# Side-chain replacements in a minibinder for a Paludibacterium peptidase domain

The target is the peptidase S24/S26A/S26B/S26C domain-containing protein from Paludibacterium denitrificans.

Target sequence: MERPSLRLIPRATLTIAERLWAKRHGYKKESLFSIVASGDSMEPTIPNGASLIVHRQQEIANGKVHVICRGNECYVKRLYKQMDGSVTIHSDNEKLYREINAKPDDPDTLHVVGLVVSVSFNI

Starting binder sequence: MEIEIYEKDGKIYVKYEDGILVFDKKTRKPLEDNDPLPKNAEMFEILLKVIDTLQKKGIEYVLEIKA

A model of the two together, with the target as the first chain:
Amino acid sequence: MERPSLRLIPRATLTIAERLWAKRHGYKKESLFSIVASGDSMEPTIPNGASLIVHRQQEIANGKVHVICRGNECYVKRLYKQMDGSVTIHSDNEKLYREINAKPDDPDTLHVVGLVVSVSFNI
Amino acid sequence: MEIEIYEKDGKIYVKYEDGILVFDKKTRKPLEDNDPLPKNAEMFEILLKVIDTLQKKGIEYVLEIKA
Repeated sequence: MERPSLRLIPRATLTIAERLWAKRHGYKKESLFSIVASGDSMEPTIPNGASLIVHRQQEIANGKVHVICRGNECYVKRLYKQMDGSVTIHSDNEKLYREINAKPDDPDTLHVVGLVVSVSFNI
Repeated sequence: MEIEIYEKDGKIYVKYEDGILVFDKKTRKPLEDNDPLPKNAEMFEILLKVIDTLQKKGIEYVLEIKA
């Protein structure tokens, strides 16, 4: 049986970055949070283990990367708004991952948690 | 909703209104026997409350989310 794809991990050494990033860009610090992305579905954009700064918002920024939840799962994916009111959930690793189209009347509601505004990783 | 996060006996407990999530501290994976989702709280609600709690309490952990 699959479990939710959430884990608690030690904070990255870049914890201070979200505070500095908020100050530089005029965000309230409580509107930003950090996560770590796992897996390869957003490569090359987001490498496995990358630290992300996320702005809490429900609005979709068309063509941008978001944190979303659908059913009992949460993911980091790129979203595209479609003219028919549906949302394309896009994995940037297109060779390995298929797109999902979330329709407004789907039983599993798409919830947008926030917009990814920064990606940090070691080279 | 009130969320309580604490560490005991090699486990991290995330207690929320109608349930509790239990994580193994070493692997940081959810334990098989916990009930991670209460009937009246959706995962996104739980996620937002955990994030808020971690930030406000300055806890040493952060969420890892699948890409």

All structures and binding effects here are predictions from computer models, not measurements.

## 1. Phe23Asp/Glu64His

In the starting binder, which is the first template, Phe23 rests against target Arg7 and Leu8. Binder Glu64 forms a salt bridge and a backbone hydrogen bond with target Arg7, and touches Ile9, Val36 and Ser38.

Predicted binding is weaker, and the template stays. The design cannot be placed reliably on the target, so its contacts are unknown. Losing either the hydrophobic ring or the acidic partner for Arg7 could be responsible.

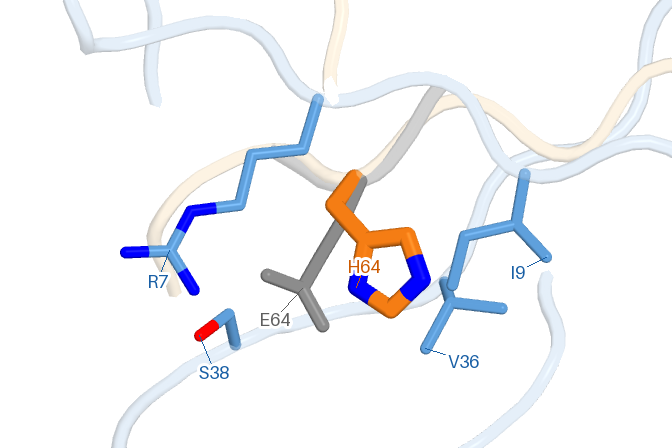
Glu64His beside target Arg7, Ile9, Val36 and Ser38, with the old side chain gray, the new one orange and target residues blue. In every panel, a dashed line is a polar contact in that particular model; the description keeps to bonds found in a majority of the models.

## 2. Lys29Phe/Ile65Leu

Binder Lys29 grazes target Arg7. Ile65, in the binder's last strand, contacts target Leu6, Ile35, Cys74, Tyr75 and Val76, and hydrogen-bonds through its backbone to Val36 and Ser38.

Predicted binding is essentially unchanged, so neither replacement is kept. Leu65 preserves the backbone bonds but packs only against Ile35, while Phe29 lies against target Arg3 and Arg7. Gains and losses may cancel.

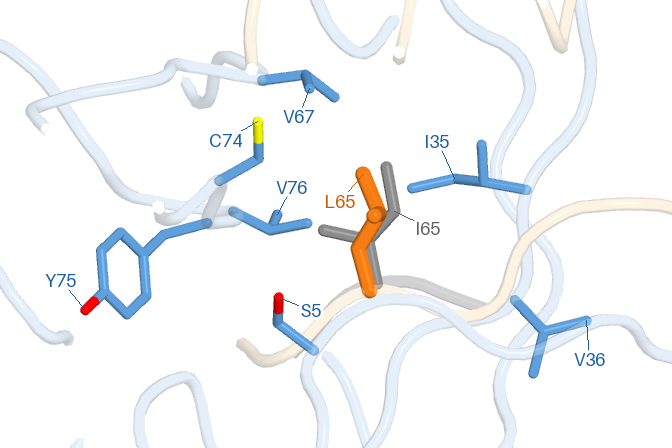
Ile65Leu among target Ile35, Val36, Cys74, Tyr75 and Val76.

## 3. Glu32Asp/Leu63Tyr

Binder Glu32 only brushes target Arg3. Leu63 contacts target Leu8 and makes a backbone hydrogen bond with Val36.

This design is expected to be a much weaker binder and is set aside. No dependable binding arrangement emerges. A bulky tyrosine might disturb the neighboring backbone pairing, though its effect cannot be separated from that of Asp32.

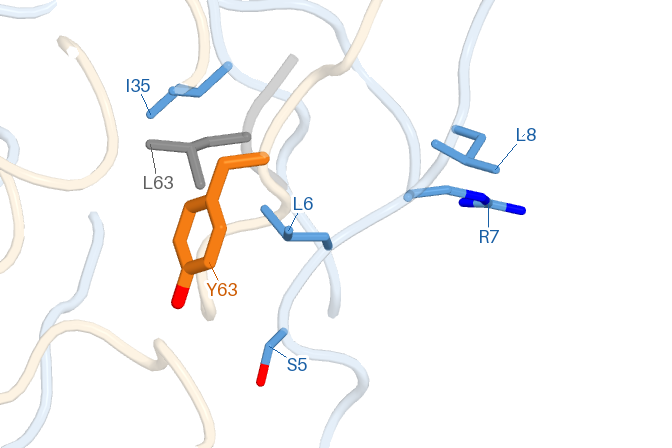
Leu63Tyr near target Leu6, Arg7, Leu8 and Ile35.

## 4. Met43Leu/Leu48Phe

Both positions lie in the binder's helix. Met43 sits against target Leu6, Asn72 and Cys74, whereas Leu48 has marginal contact with Arg56 and Val113.

The template is retained because predicted binding is weaker. The design's position on the target is uncertain. Branched leucine and rigid phenylalanine may fit this helix face less readily than the original residues.

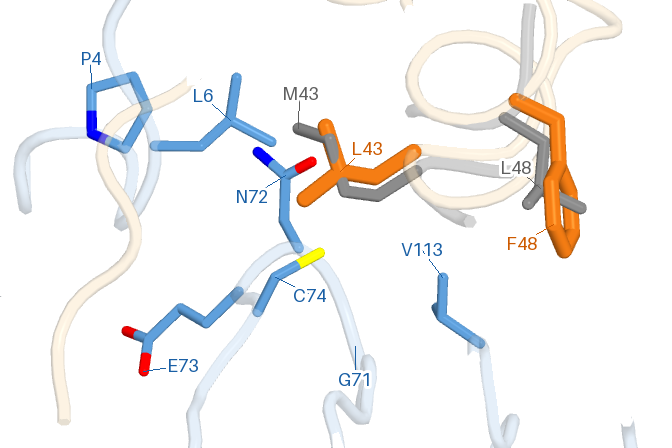
Met43Leu/Leu48Phe with target Leu6, Asn72, Cys74 and Val113.

## 5. Leu54Val/Glu64Gly

Binder Leu54 reaches from the helix to target Leu8, and Glu64 supplies the salt bridge to target Arg7.

Predicted binding is much weaker, and both replacements are dropped. The model settles on no trustworthy complex. Valine has a shorter reach and favors helices less than leucine, while glycine removes the charge and may loosen the strand.

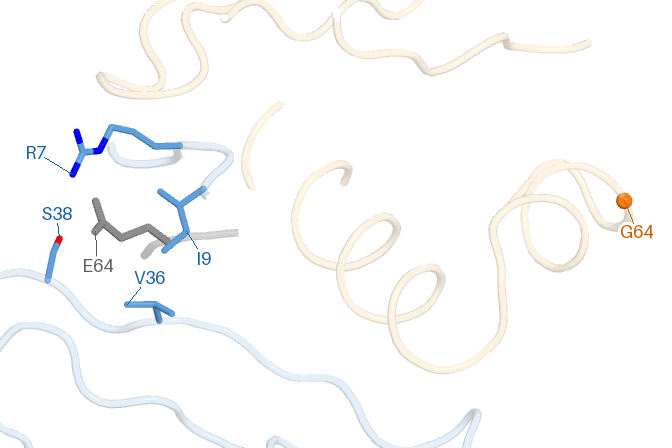
Glu64Gly, laid onto the template's pose, beside target Arg7, Ile9, Val36 and Ser38.

## 6. Thr27Tyr/Ala67Glu

Binder Thr27 has no consistent target contact. The C-terminal Ala67 touches target Met42 and hydrogen-bonds through its backbone to Ser38 and Ser41.

A weaker binder is expected, leaving the template in place. The binding geometry is unresolved, but a long, charged side chain may be hard to accommodate where the terminus meets the target.

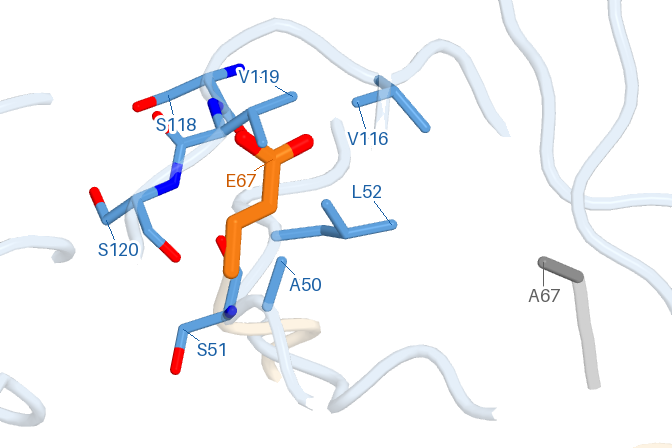
Ala67Glu, laid onto the template's pose, with target Ala50, Ser51, Leu52 and Val119.

## 7. Gln55Lys/Leu63Pro

Gln55, in the binder's helix, hydrogen-bonds to target Arg56 and the backbone of Leu32. Binder Leu63 touches target Leu8 and pairs with the Val36 backbone.

Predicted binding is stronger, and this design becomes the template. Lys55 forms a salt bridge with target Glu18, while Pro63 keeps the Val36 bond and packs against Ile35.

The binder also shifts. Its Phe23 leaves target Arg7 and Leu8, its Pro38 and Ala41 meet target Cys74 and His111, respectively, and its Lys39 gains a backbone bond with target Glu73. The new charge pair and a loop stiffened by proline could both contribute.

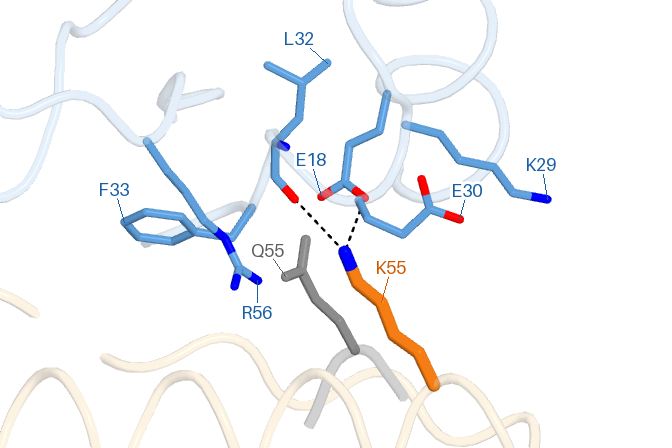
Gln55Lys with target Glu18, Leu32, Phe33 and Arg56.

## 8. Glu4Lys/Pro30Leu

Neither Glu4, in the binder's first strand, nor Pro30, in a loop, touches the target consistently.

The design is expected to be a weaker binder and is not adopted. Both new residues also lack steady contacts, yet the binder moves, losing the Pro38 and Lys39 contacts just gained while its helix meets target Leu6 and Leu8. The effect is presumably indirect.

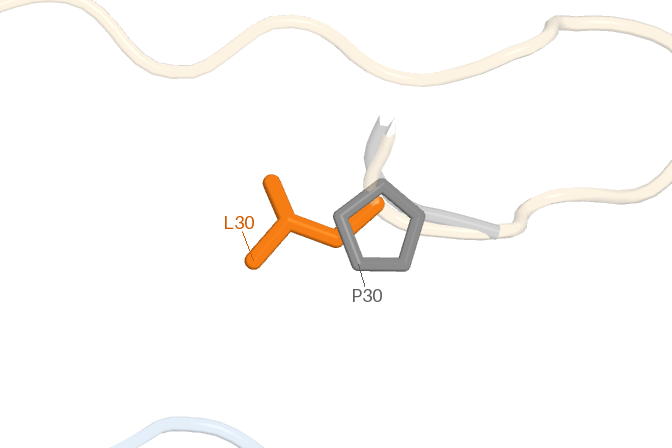
Pro30Leu, with the old binder laid onto the new pose and no target residue close enough to draw.

## 9. Arg28Lys/Asp35Ala

Of these two binder loop residues, Arg28 skims target Arg11 and Asp35 has no lasting target contact.

Predicted binding is stronger, so both replacements enter the template. Lys28 makes no steady contact, but the Ala35 backbone hydrogen-bonds to target Arg7. Binder Asp33 gains a salt bridge with that arginine, and Glu64 a hydrogen bond to target Ser38. These additions may explain the gain, although neither replacement is tested alone.

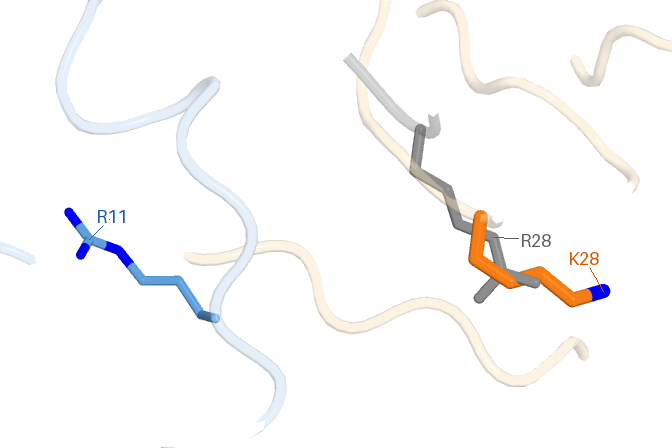
Arg28Lys near target Arg11.

## 10. Leu37Phe/Ala67Gly

Binder Leu37 lies at the fringe of target Arg7. Ala67 contacts target Met42 and makes its backbone bonds to Ser38 and Ser41.

A much weaker binder is expected, and the template stands. Gly67 keeps the hydrogen bonds but loses Met42, while Phe37 finds no steady partner. Binder Pro38 also leaves target Cys74. A more flexible terminus or a disturbed loop could account for the decline.

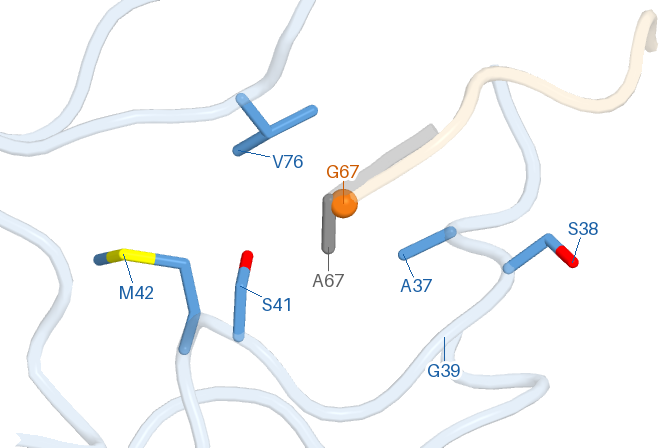
Ala67Gly beside target Ala37, Ser38, Ser41 and Met42.

## 11. Ile20Leu/Pro30Leu

Ile20, in a binder strand, has no regular target contact. In the current template, binder Pro30 rests on target Leu8.

Predicted binding is stronger, making this the new template. Neither leucine contacts the target steadily, and binder Asp33 and Ala35 lose their bonds to target Arg7, so the contacts do not explain the gain. Pro30Leu also appears in design 8, with the opposite outcome, which suggests that the accompanying replacement or the template matters.

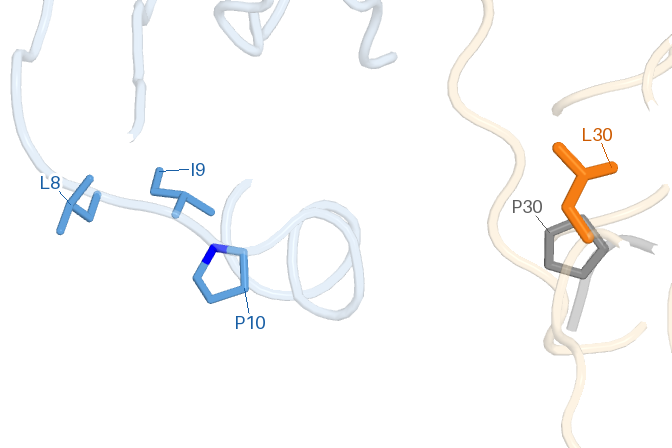
Pro30Leu near target Leu8, Ile9 and Pro10.

## 12. Phe44Tyr/Val62Trp

Binder Phe44 occupies a hydrophobic patch formed by target Phe33, Val67, Cys69, Cys74 and Val113. Binder Val62 fits against target Leu14, Ser34 and Ile35.

The pair is discarded, as predicted binding is much weaker. Tyr44 keeps the same neighbors but brings a hydroxyl into nonpolar surroundings. Trp62 touches target Arg11 and Ser34, giving up Leu14 and Ile35, and binder Glu60 loses its packing on Leu14 and its bond to Thr15. Burying the hydroxyl or crowding the loop could each be costly.

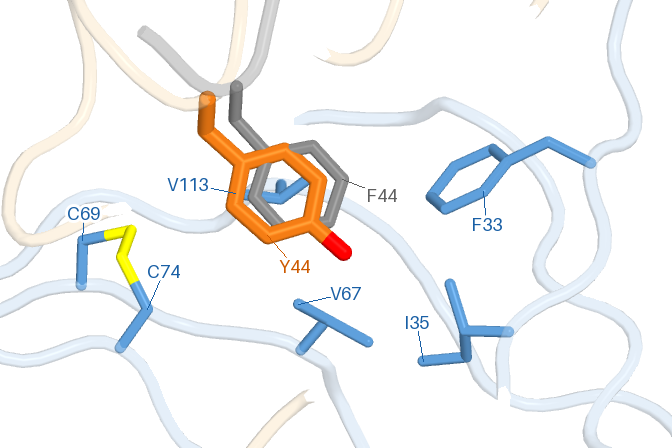
Phe44Tyr among target Phe33, Val67, Cys69, Cys74 and Val113.

## 13. Asn40His/Ala67Asn

Binder Asn40 lightly touches target Cys69 and Cys74, while Ala67 holds its backbone bonds to target Ser38 and Ser41.

This design is expected to be a much weaker binder, and it goes no further. His40 remains peripheral. Asn67 keeps both bonds, adds one to the backbone of target Gly39 and packs against Ala37 and Val76. The extra contacts do not explain the decline, though the binder shifts, perhaps to make room for a larger side chain.

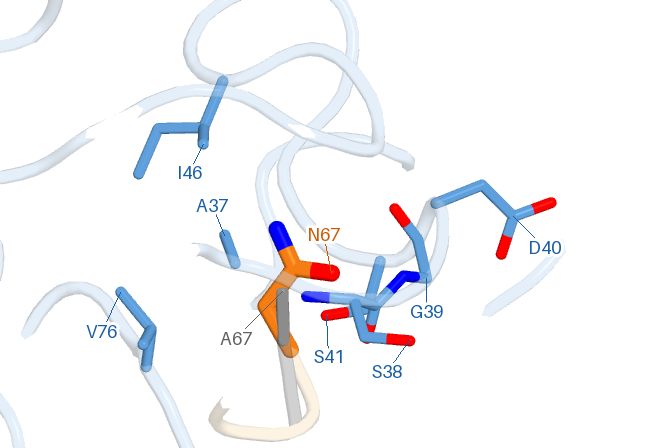
Ala67Asn with target Ala37, Ser38, Gly39, Ser41 and Val76.

## 14. Lys55Gln/Glu64Tyr

Binder Lys55 pairs with target Glu18 and hydrogen-bonds to the Leu32 backbone, despite the like charge of nearby Arg56. Binder Glu64 now only grazes target Val36 and Ser38.

Predicted binding is weaker, so the template is unchanged. The restored Gln55 merely brushes target Lys29, and binder Glu60 and Val62 lose their packing on target Leu14. Tyr64 contacts target Leu6 and Val36 and bonds to the Leu6 backbone, which apparently does not offset these losses.

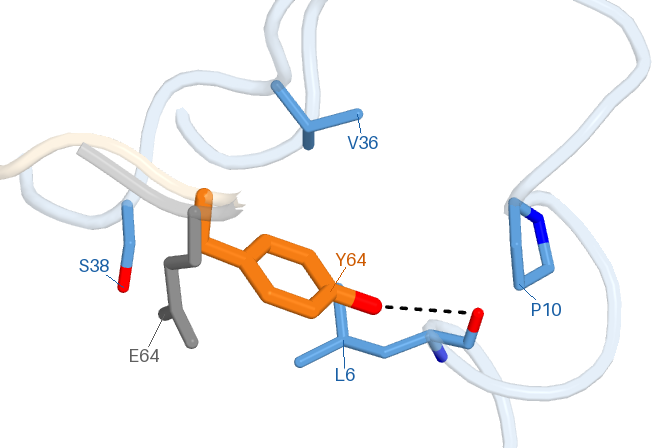
Glu64Tyr beside target Leu6, Pro10, Val36 and Ser38.

## 15. Asn40Val/Glu60Lys

Binder Asn40 sits at the edge of target Cys69 and Cys74. Binder Glu60 rests on target Leu14 and hydrogen-bonds to the backbone of Leu14 and Thr15.

With much weaker predicted binding, this design is passed over. Val40 packs against both cysteines and Asn72, while Lys60 moves to target Arg11 and Ala12. The binder shifts, breaking the salt bridge between its Asp52 and target Arg56. A carboxylate can accept hydrogen bonds from backbone NH groups and lysine's amine cannot, so an anchor may have been lost.

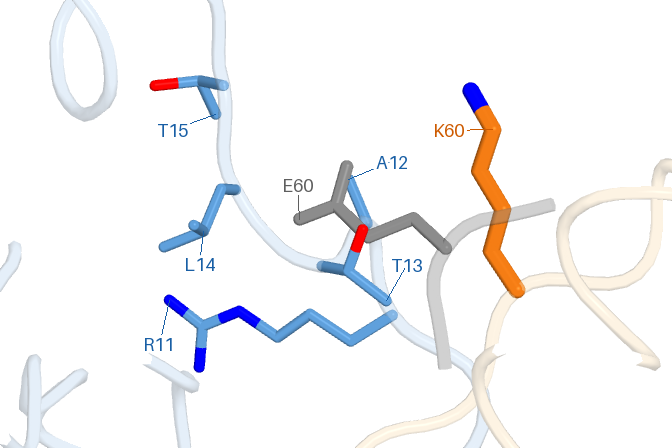
Glu60Lys along target Arg11, Ala12, Thr13, Leu14 and Thr15.

## 16. Phe44Leu/Lys55Arg

Binder Phe44 spans the hydrophobic patch, and Lys55 bridges to target Glu18.

A weaker binder is expected, and the template is kept. Leu44 still touches target Cys69, Cys74 and Val113 but no longer reaches Phe33 or Val67. Arg55 retains the Leu32 bond and stays near the positive Arg56, but loses the Glu18 salt bridge. Poorer filling of the patch and an unpaired charge are both plausible causes.

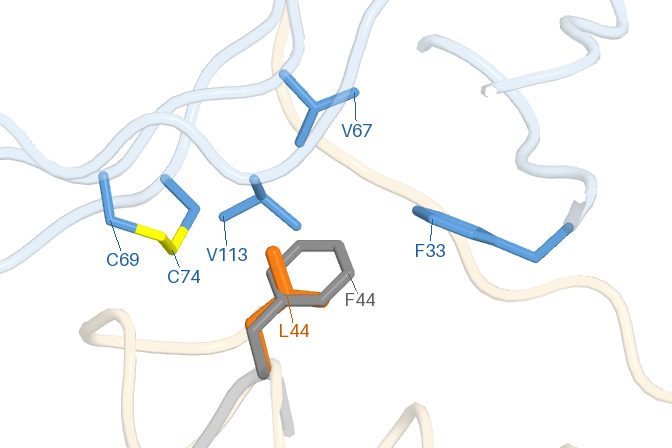
Phe44Leu among target Phe33, Val67, Cys69, Cys74 and Val113.

## What the predictions favor

The best binder is design 11, which carries Ile20Leu/Arg28Lys/Pro30Leu/Asp35Ala/Gln55Lys/Leu63Pro. Its interface is modelled with confidence, and its predicted binding is much stronger than that of the starting binder.

Final binder sequence: MEIEIYEKDGKIYVKYEDGLLVFDKKTKKLLEDNAPLPKNAEMFEILLKVIDTLKKKGIEYVPEIKA

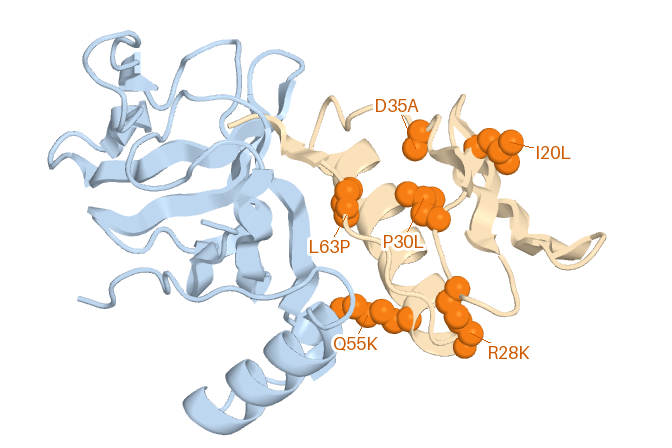
The final complex, with the target pale blue, the binder pale orange and side chains that differ from the start as orange spheres.

Because the replacements come in pairs, preferences at single positions are inferences. The predictions favor a binder whose C-terminal segment pairs with the target backbone: Pro63 with target Val36, Ile65 with Val36 and Ser38, Lys66 with Val76, and Ala67 with Ser38 and Ser41. Binder Lys39 adds a backbone bond to target Glu73. Compact hydrophobic side chains suit positions 62 and 65, against target Ile35. Alanine suits position 67, where designs with glycine, asparagine or glutamate all fare worse.

On the binder's helix, the models favor a nonpolar aromatic ring at position 44 to fill the target's hydrophobic patch, with Leu48 alongside on target Phe33. Complementary charges surround this core: binder Lys55 with target Glu18, Asp52 with Arg56, and Lys66 with Glu73. An acidic residue at position 60 suits the target backbone at Leu14 and Thr15.

The predictions argue against bulky aromatics at 62 or 63, a smaller or more polar residue at 44, charge reversal at 60, and replacements at 55 that give up the Glu18 salt bridge. Extra local contacts are no assurance of stronger predicted binding when the binder shifts to make them.